Q: The target is a bacterial HicB family protein: MMKYKGYTGHVKYDDEAKIFHGEVLGIKDVATFQGTTVEEIEQAFKDSVDDYLAFCKERGEEPDRPFSGKFNLRIPPELHAKLSIAAQLQGESLNNYITKMLHKFVA

The starting nanobody, numbered sequentially along its chain, is: QWQLVESGGGLVQAGGSLRLSCTASGFTFIVYYFGWYRQTAGNEREWVAFISYRGSTKYADSVKGRFTISRDNAKNTVYLQMNSLKPEDTAVYYCAASNYDFRLRFRYWGQGTPVTVSS

A: The structures and binding effects described here are plausible, but all are computed rather than measured.

Q: What happens with Val31Leu in the binder's CDR1 and Arg105Lys in CDR3?

A: The pair brings a large predicted loss against the starting design, which stays. Binder Val31 rests against target Ile19, Gln34 and Gly35, and its backbone hydrogen-bonds to Gln34. Binder Arg105 forms salt bridges with target Asp51 and Glu58 and lies against Phe55. The variant has no reliable modelled placement, so the cause is uncertain: leucine may be too bulky, or lysine a poor substitute for arginine's broad charged group.

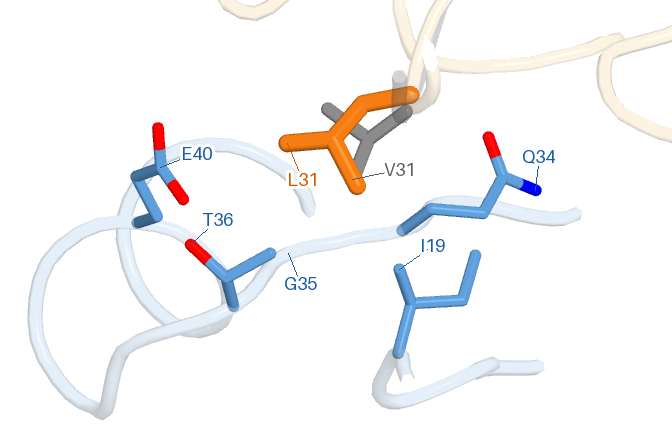
Val31Leu, with the old side chain in gray, the new one in orange, and target residues including Ile19, Gln34 and Gly35 in blue. Only one of the repeated predictions is pictured each time, with dashes for its possible hydrogen bonds; some don't hold up in repeat predictions, and the text doesn't count them.

Q: What about Phe102His in CDR3?

A: It is computed to be favorable, and this variant becomes the best design so far. Histidine keeps the phenylalanine's contacts with target Asp29, Ala31, Tyr52 and Phe55 and adds a hydrogen bond to Asp29. A polar ring probably suits a site that mixes aromatic side chains with a carboxylate.

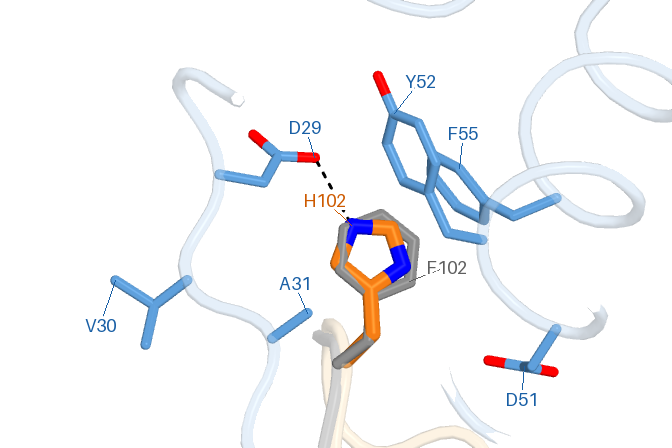
Phe102His with target Asp29, Ala31, Tyr52 and Phe55.

Q: How does Val31Ser in CDR1 fare?

A: It is predicted to be neutral and is not kept. Serine touches the same target residues as valine and retains the backbone hydrogen bond to Gln34, although binder Asn99 loses one to that residue. Valine's methyl groups appear dispensable here.

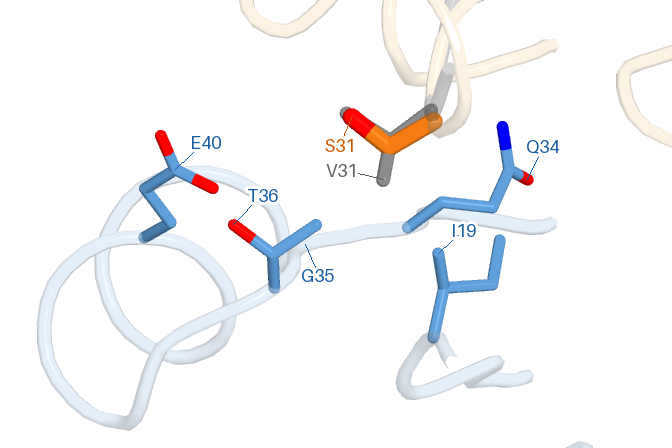
Val31Ser with target Ile19, Gln34, Gly35 and Glu40.

Q: And Arg54His in CDR2?

A: The mutation is predicted to be tolerated, with no gain, so Arg54 stays. Arginine forms salt bridges with target Asp14 and Glu16, whereas histidine finds no lasting partner. Those bridges may be worth little, as is common when water competes for charged groups.

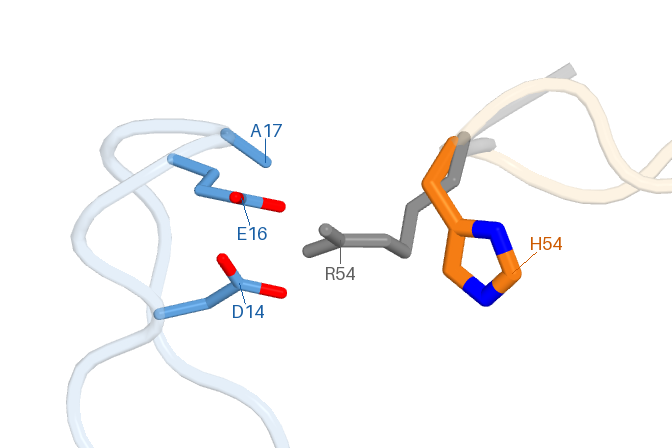
Arg54His with target Asp14, Glu16 and Ala17.

Q: What comes of Val31Gln in CDR1 with His102Ala and Arg107His in CDR3?

A: Together they are predicted to be severely damaging, and none is kept. The complex cannot be modelled with confidence, so only the old contacts offer clues. Alanine removes the ring that bonds to target Asp29, histidine is unlikely to preserve Arg107's salt bridge with target Asp47, and glutamine may crowd the space beside target Gly35. Any of these could contribute.

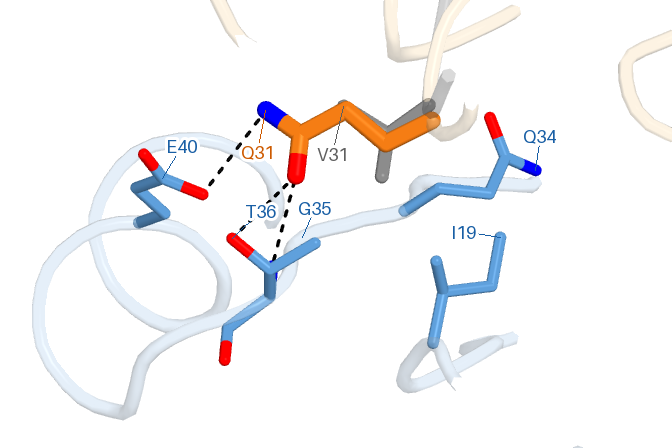
Val31Gln with target Ile19, Gln34 and Gly35.

Q: What about Val31Thr in CDR1 with Arg105Trp and Arg107His in CDR3?

A: This variant is computed to be strongly unfavorable and is dropped. Thr31 keeps valine's neighbors but loses the backbone hydrogen bond to target Gln34. Trp105 lies against target Asp51 and Phe55 without the salt bridges, and His107 exchanges the bridge to target Asp47 for a hydrogen bond to Asp51. Binder Asn99 and His102 also lose hydrogen bonds. Removing positive charge beside an acidic helix is a plausible cost, which a new bridge from binder Arg103 to target Glu61 does not appear to repay.

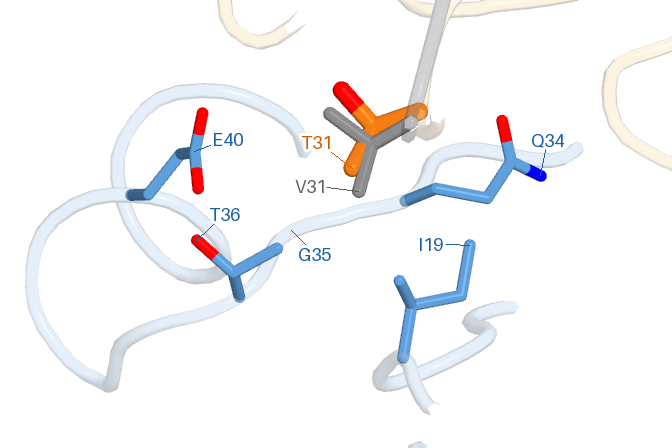
Val31Thr with target Ile19, Gln34 and Gly35.

Q: How do Tyr33Asn in CDR1, Tyr53Phe in CDR2 and Asp101Leu in CDR3 do together?

A: They give a predicted gain, and all three enter the best design so far. The contacts do not explain it. Asn33 only grazes target Gln34, where tyrosine hydrogen-bonds to both Thr32 and Gln34. Phe53 stays against target Ala17, Ile19 and Gln34 but gives up hydrogen bonds to Asp14 and His21. Leu101 keeps the same backbone pairing with target Thr32. Removing an aspartate near an acidic surface might help, but no mutation can be credited individually.

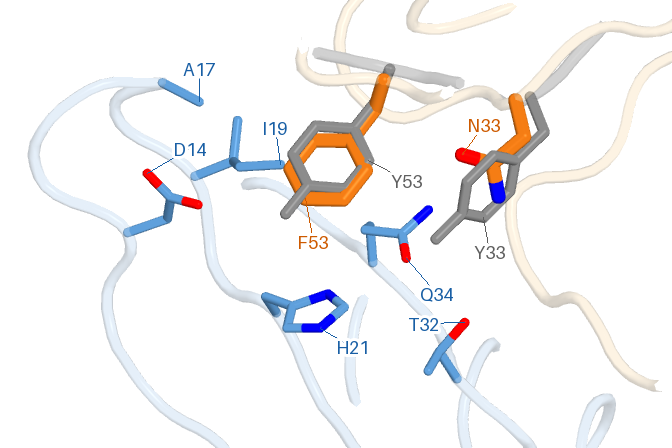
Tyr53Phe and Tyr33Asn with target Asp14, Ile19, His21, Thr32 and Gln34.

Q: What do Tyr100Phe and Arg105Lys, both in CDR3, do?

A: They are predicted to be highly deleterious, and neither is carried forward. Phe100 still sits against target Phe33, Asp47, Ser48 and Asp51, and Lys105 still bridges to Asp51 and Glu58. Binder Val31 loses its backbone hydrogen bond to target Gln34, but the contacts hardly account for so large an effect. Arg105Lys now appears in two large predicted losses, which casts suspicion on it without isolating it.

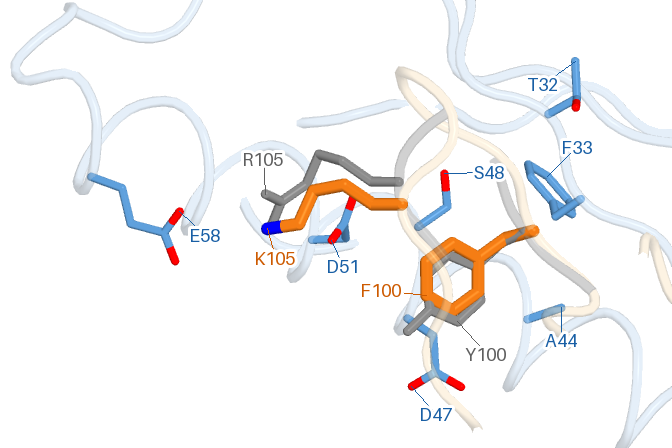
Tyr100Phe and Arg105Lys with target Phe33, Asp47, Asp51 and Glu58.

Q: And Ile30Leu in CDR1 with His102Ile in CDR3?

A: The result is a large predicted loss, so both are discarded. Ile30 nestles against target Ile19 and Thr36, which leucine only brushes. Ile102 lacks histidine's hydrogen bond to target Asp29 and its contact with Phe55. Binder Arg103 and Arg107 pick up contacts, apparently without compensating. Side-chain shape may matter more than hydrophobicity at either mutated site.

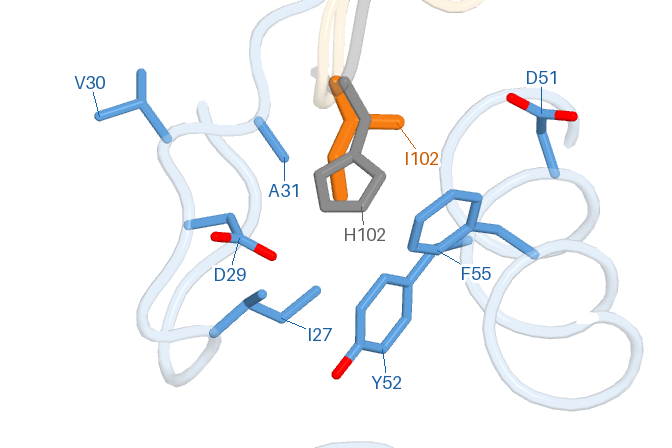
His102Ile with target Asp29, Ala31, Tyr52 and Phe55.

Q: What happens with Val31Ser in CDR1 and Phe53Tyr in CDR2?

A: The pair is predicted to be beneficial, making a new best design so far. The restored tyrosine hydroxyl again hydrogen-bonds to target Asp14 and His21. Ser31 leaves target Ile19, keeps its backbone bond to Gln34 and gains a hydrogen bond to Glu40. Meanwhile, binder Thr28 loses its own bond to Glu40 and regains contact with target Thr36. The earlier neutral result for Val31Ser points toward the tyrosine, but serine's Glu40 bond is new in this background, so either could contribute.

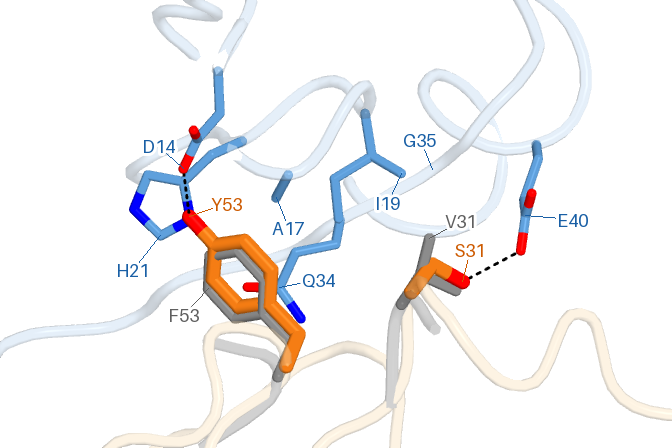
Phe53Tyr and Val31Ser with target Asp14, His21, Gln34 and Glu40.

Q: How about Tyr53Phe with Arg54Lys, both in CDR2?

A: That combination is computed to be unfavorable and is not adopted. Phe53 loses the hydrogen bonds to target Asp14 and His21 and the contact with Ala17. Lys54 bridges to target Asp14 but no longer to Glu16. Since position 54 tolerates histidine, the missing hydroxyl is the likelier cause.

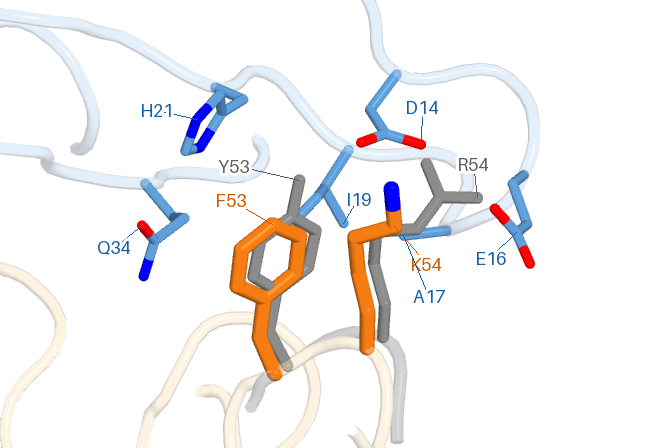
Tyr53Phe and Arg54Lys with target Asp14, Glu16, Ala17 and His21.

Q: What does Tyr53Arg do on its own?

A: It is predicted to be severely damaging, so Tyr53 stays. No dependable bound arrangement emerges for this variant. Arginine might seem a match for target Asp14, but its flexible, charged chain probably cannot replace a ring fitted against target Ala17, Ile19, His21 and Gln34.

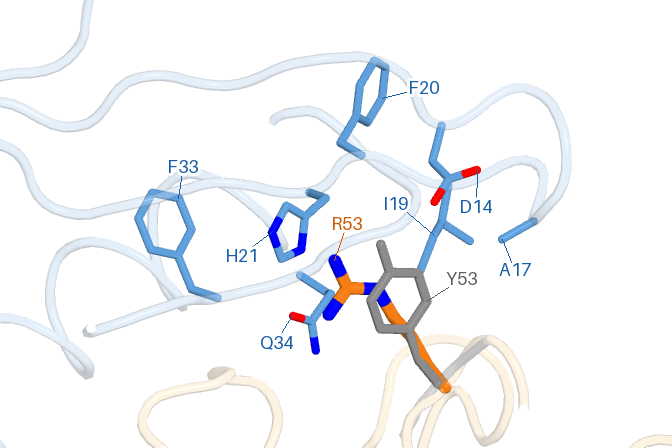
Tyr53Arg, laid onto the earlier design's pose, with target Asp14, Ala17, Ile19, His21 and Gln34.

Q: And Tyr53His?

A: A large predicted loss follows, and tyrosine is again retained. Of tyrosine's target partners, histidine touches only Gln34, and binder Ser31 and Asn99 each lose a hydrogen bond to that residue. The smaller ring seems unable to span the site, and the disturbance appears to spread to the other loops.

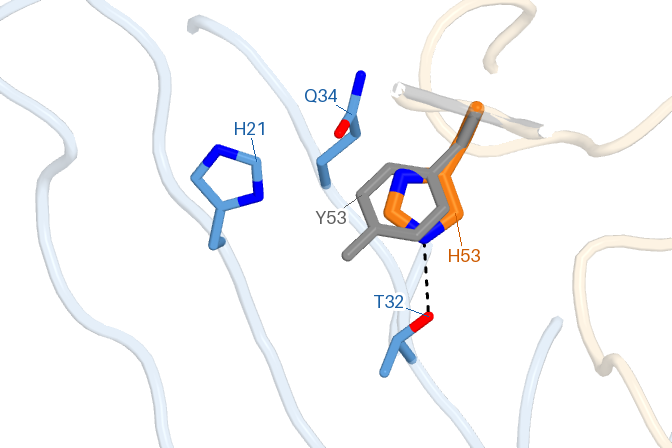
Tyr53His, with the old binder laid onto the new pose, beside target His21, Thr32 and Gln34.

Q: What about Ser31Val in CDR1 with Leu101Asp and His102Phe in CDR3?

A: Restoring these starting residues is predicted to be deleterious, and the best design so far stands. Val31 regains target Ile19 but cedes the Glu40 hydrogen bond to binder Thr28. Asp101 keeps the backbone pairing with target Thr32, Phe102 cannot hydrogen-bond to target Asp29, and binder Asn99 loses a bond to target Gln34. This agrees with the earlier preference for His102, though the three effects cannot be separated.

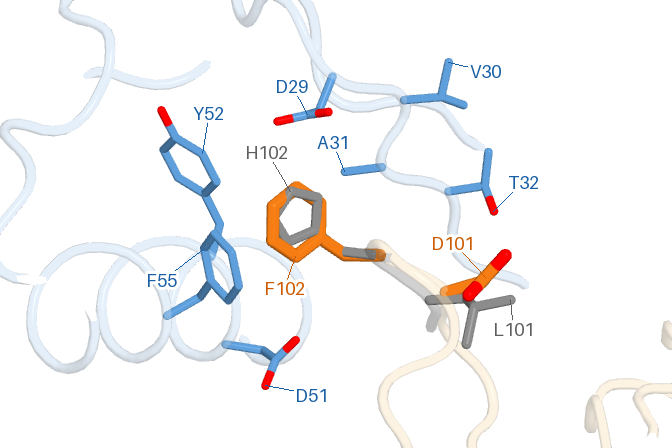
His102Phe and Leu101Asp with target Asp29, Thr32, Tyr52 and Phe55.

Q: How does Arg103Tyr in CDR3 fare?

A: It is computed to be unfavorable, so Arg103 remains. Arginine forms a salt bridge with target Asp29 and leans on Phe55, although it lies near the target's positively charged Arg59. Tyrosine keeps both partners but replaces the bridge with a hydrogen bond. The charge pairing is apparently worth more than relief from that repulsion.

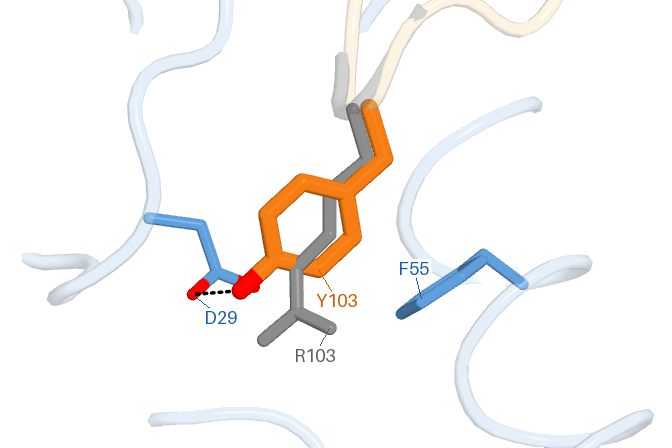
Arg103Tyr with target Asp29 and Phe55.

Q: And Arg54Asp in CDR2?

A: The charge reversal is predicted to be neutral and is not kept. The salt bridges to target Asp14 and Glu16 disappear, and aspartate makes no persistent contact. As with histidine, this suggests that those bridges add little to predicted binding.

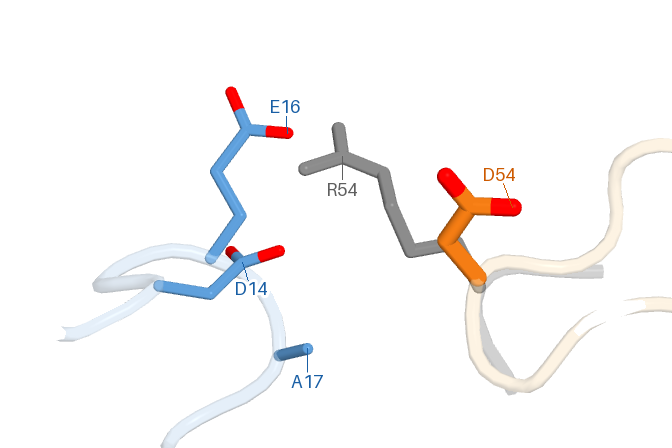
Arg54Asp with target Asp14, Glu16 and Ala17.

Q: Which design is best overall?

A: The one carrying Val31Ser, Tyr33Asn, Asp101Leu and Phe102His, with a large predicted gain over the start and a confidently modelled interface. Its sequence is: QWQLVESGGGLVQAGGSLRLSCTASGFTFISYNFGWYRQTAGNEREWVAFISYRGSTKYADSVKGRFTISRDNAKNTVYLQMNSLKPEDTAVYYCAASNYLHRLRFRYWGQGTPVTVSS

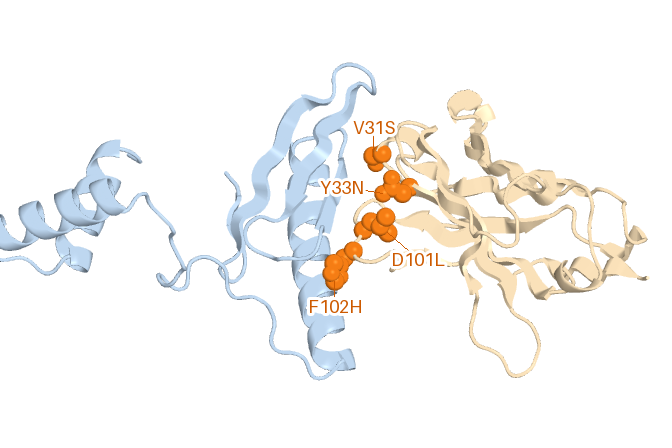
The whole final complex, with the target in pale blue, the binder in pale orange and the side chains that differ from the start as orange spheres.

Q: What does this target want from a binder?

A: The predictions favor tyrosine at binder position 53, with its ring against target Ile19 and its hydroxyl reaching Asp14 and His21. They favor histidine at 102 and arginine at 103, both engaging target Asp29 and Phe55. Binder residues 31, 99 and 101 hold the target strand at Thr32 and Gln34 through backbone hydrogen bonds, and a small side chain, serine or valine, fits at 31.

They also support keeping binder Ile30 against target Ile19 and Thr36, and binder Tyr100 and Arg105 along the acidic helix, though that evidence comes only from combined mutations. The same caution applies to keeping Asn33 and Leu101 and to avoiding leucine, glutamine or threonine at 31. More directly, the predictions argue against arginine or histidine at 53 and tyrosine at 103. Position 54, despite its salt bridges, tolerates even the opposite charge.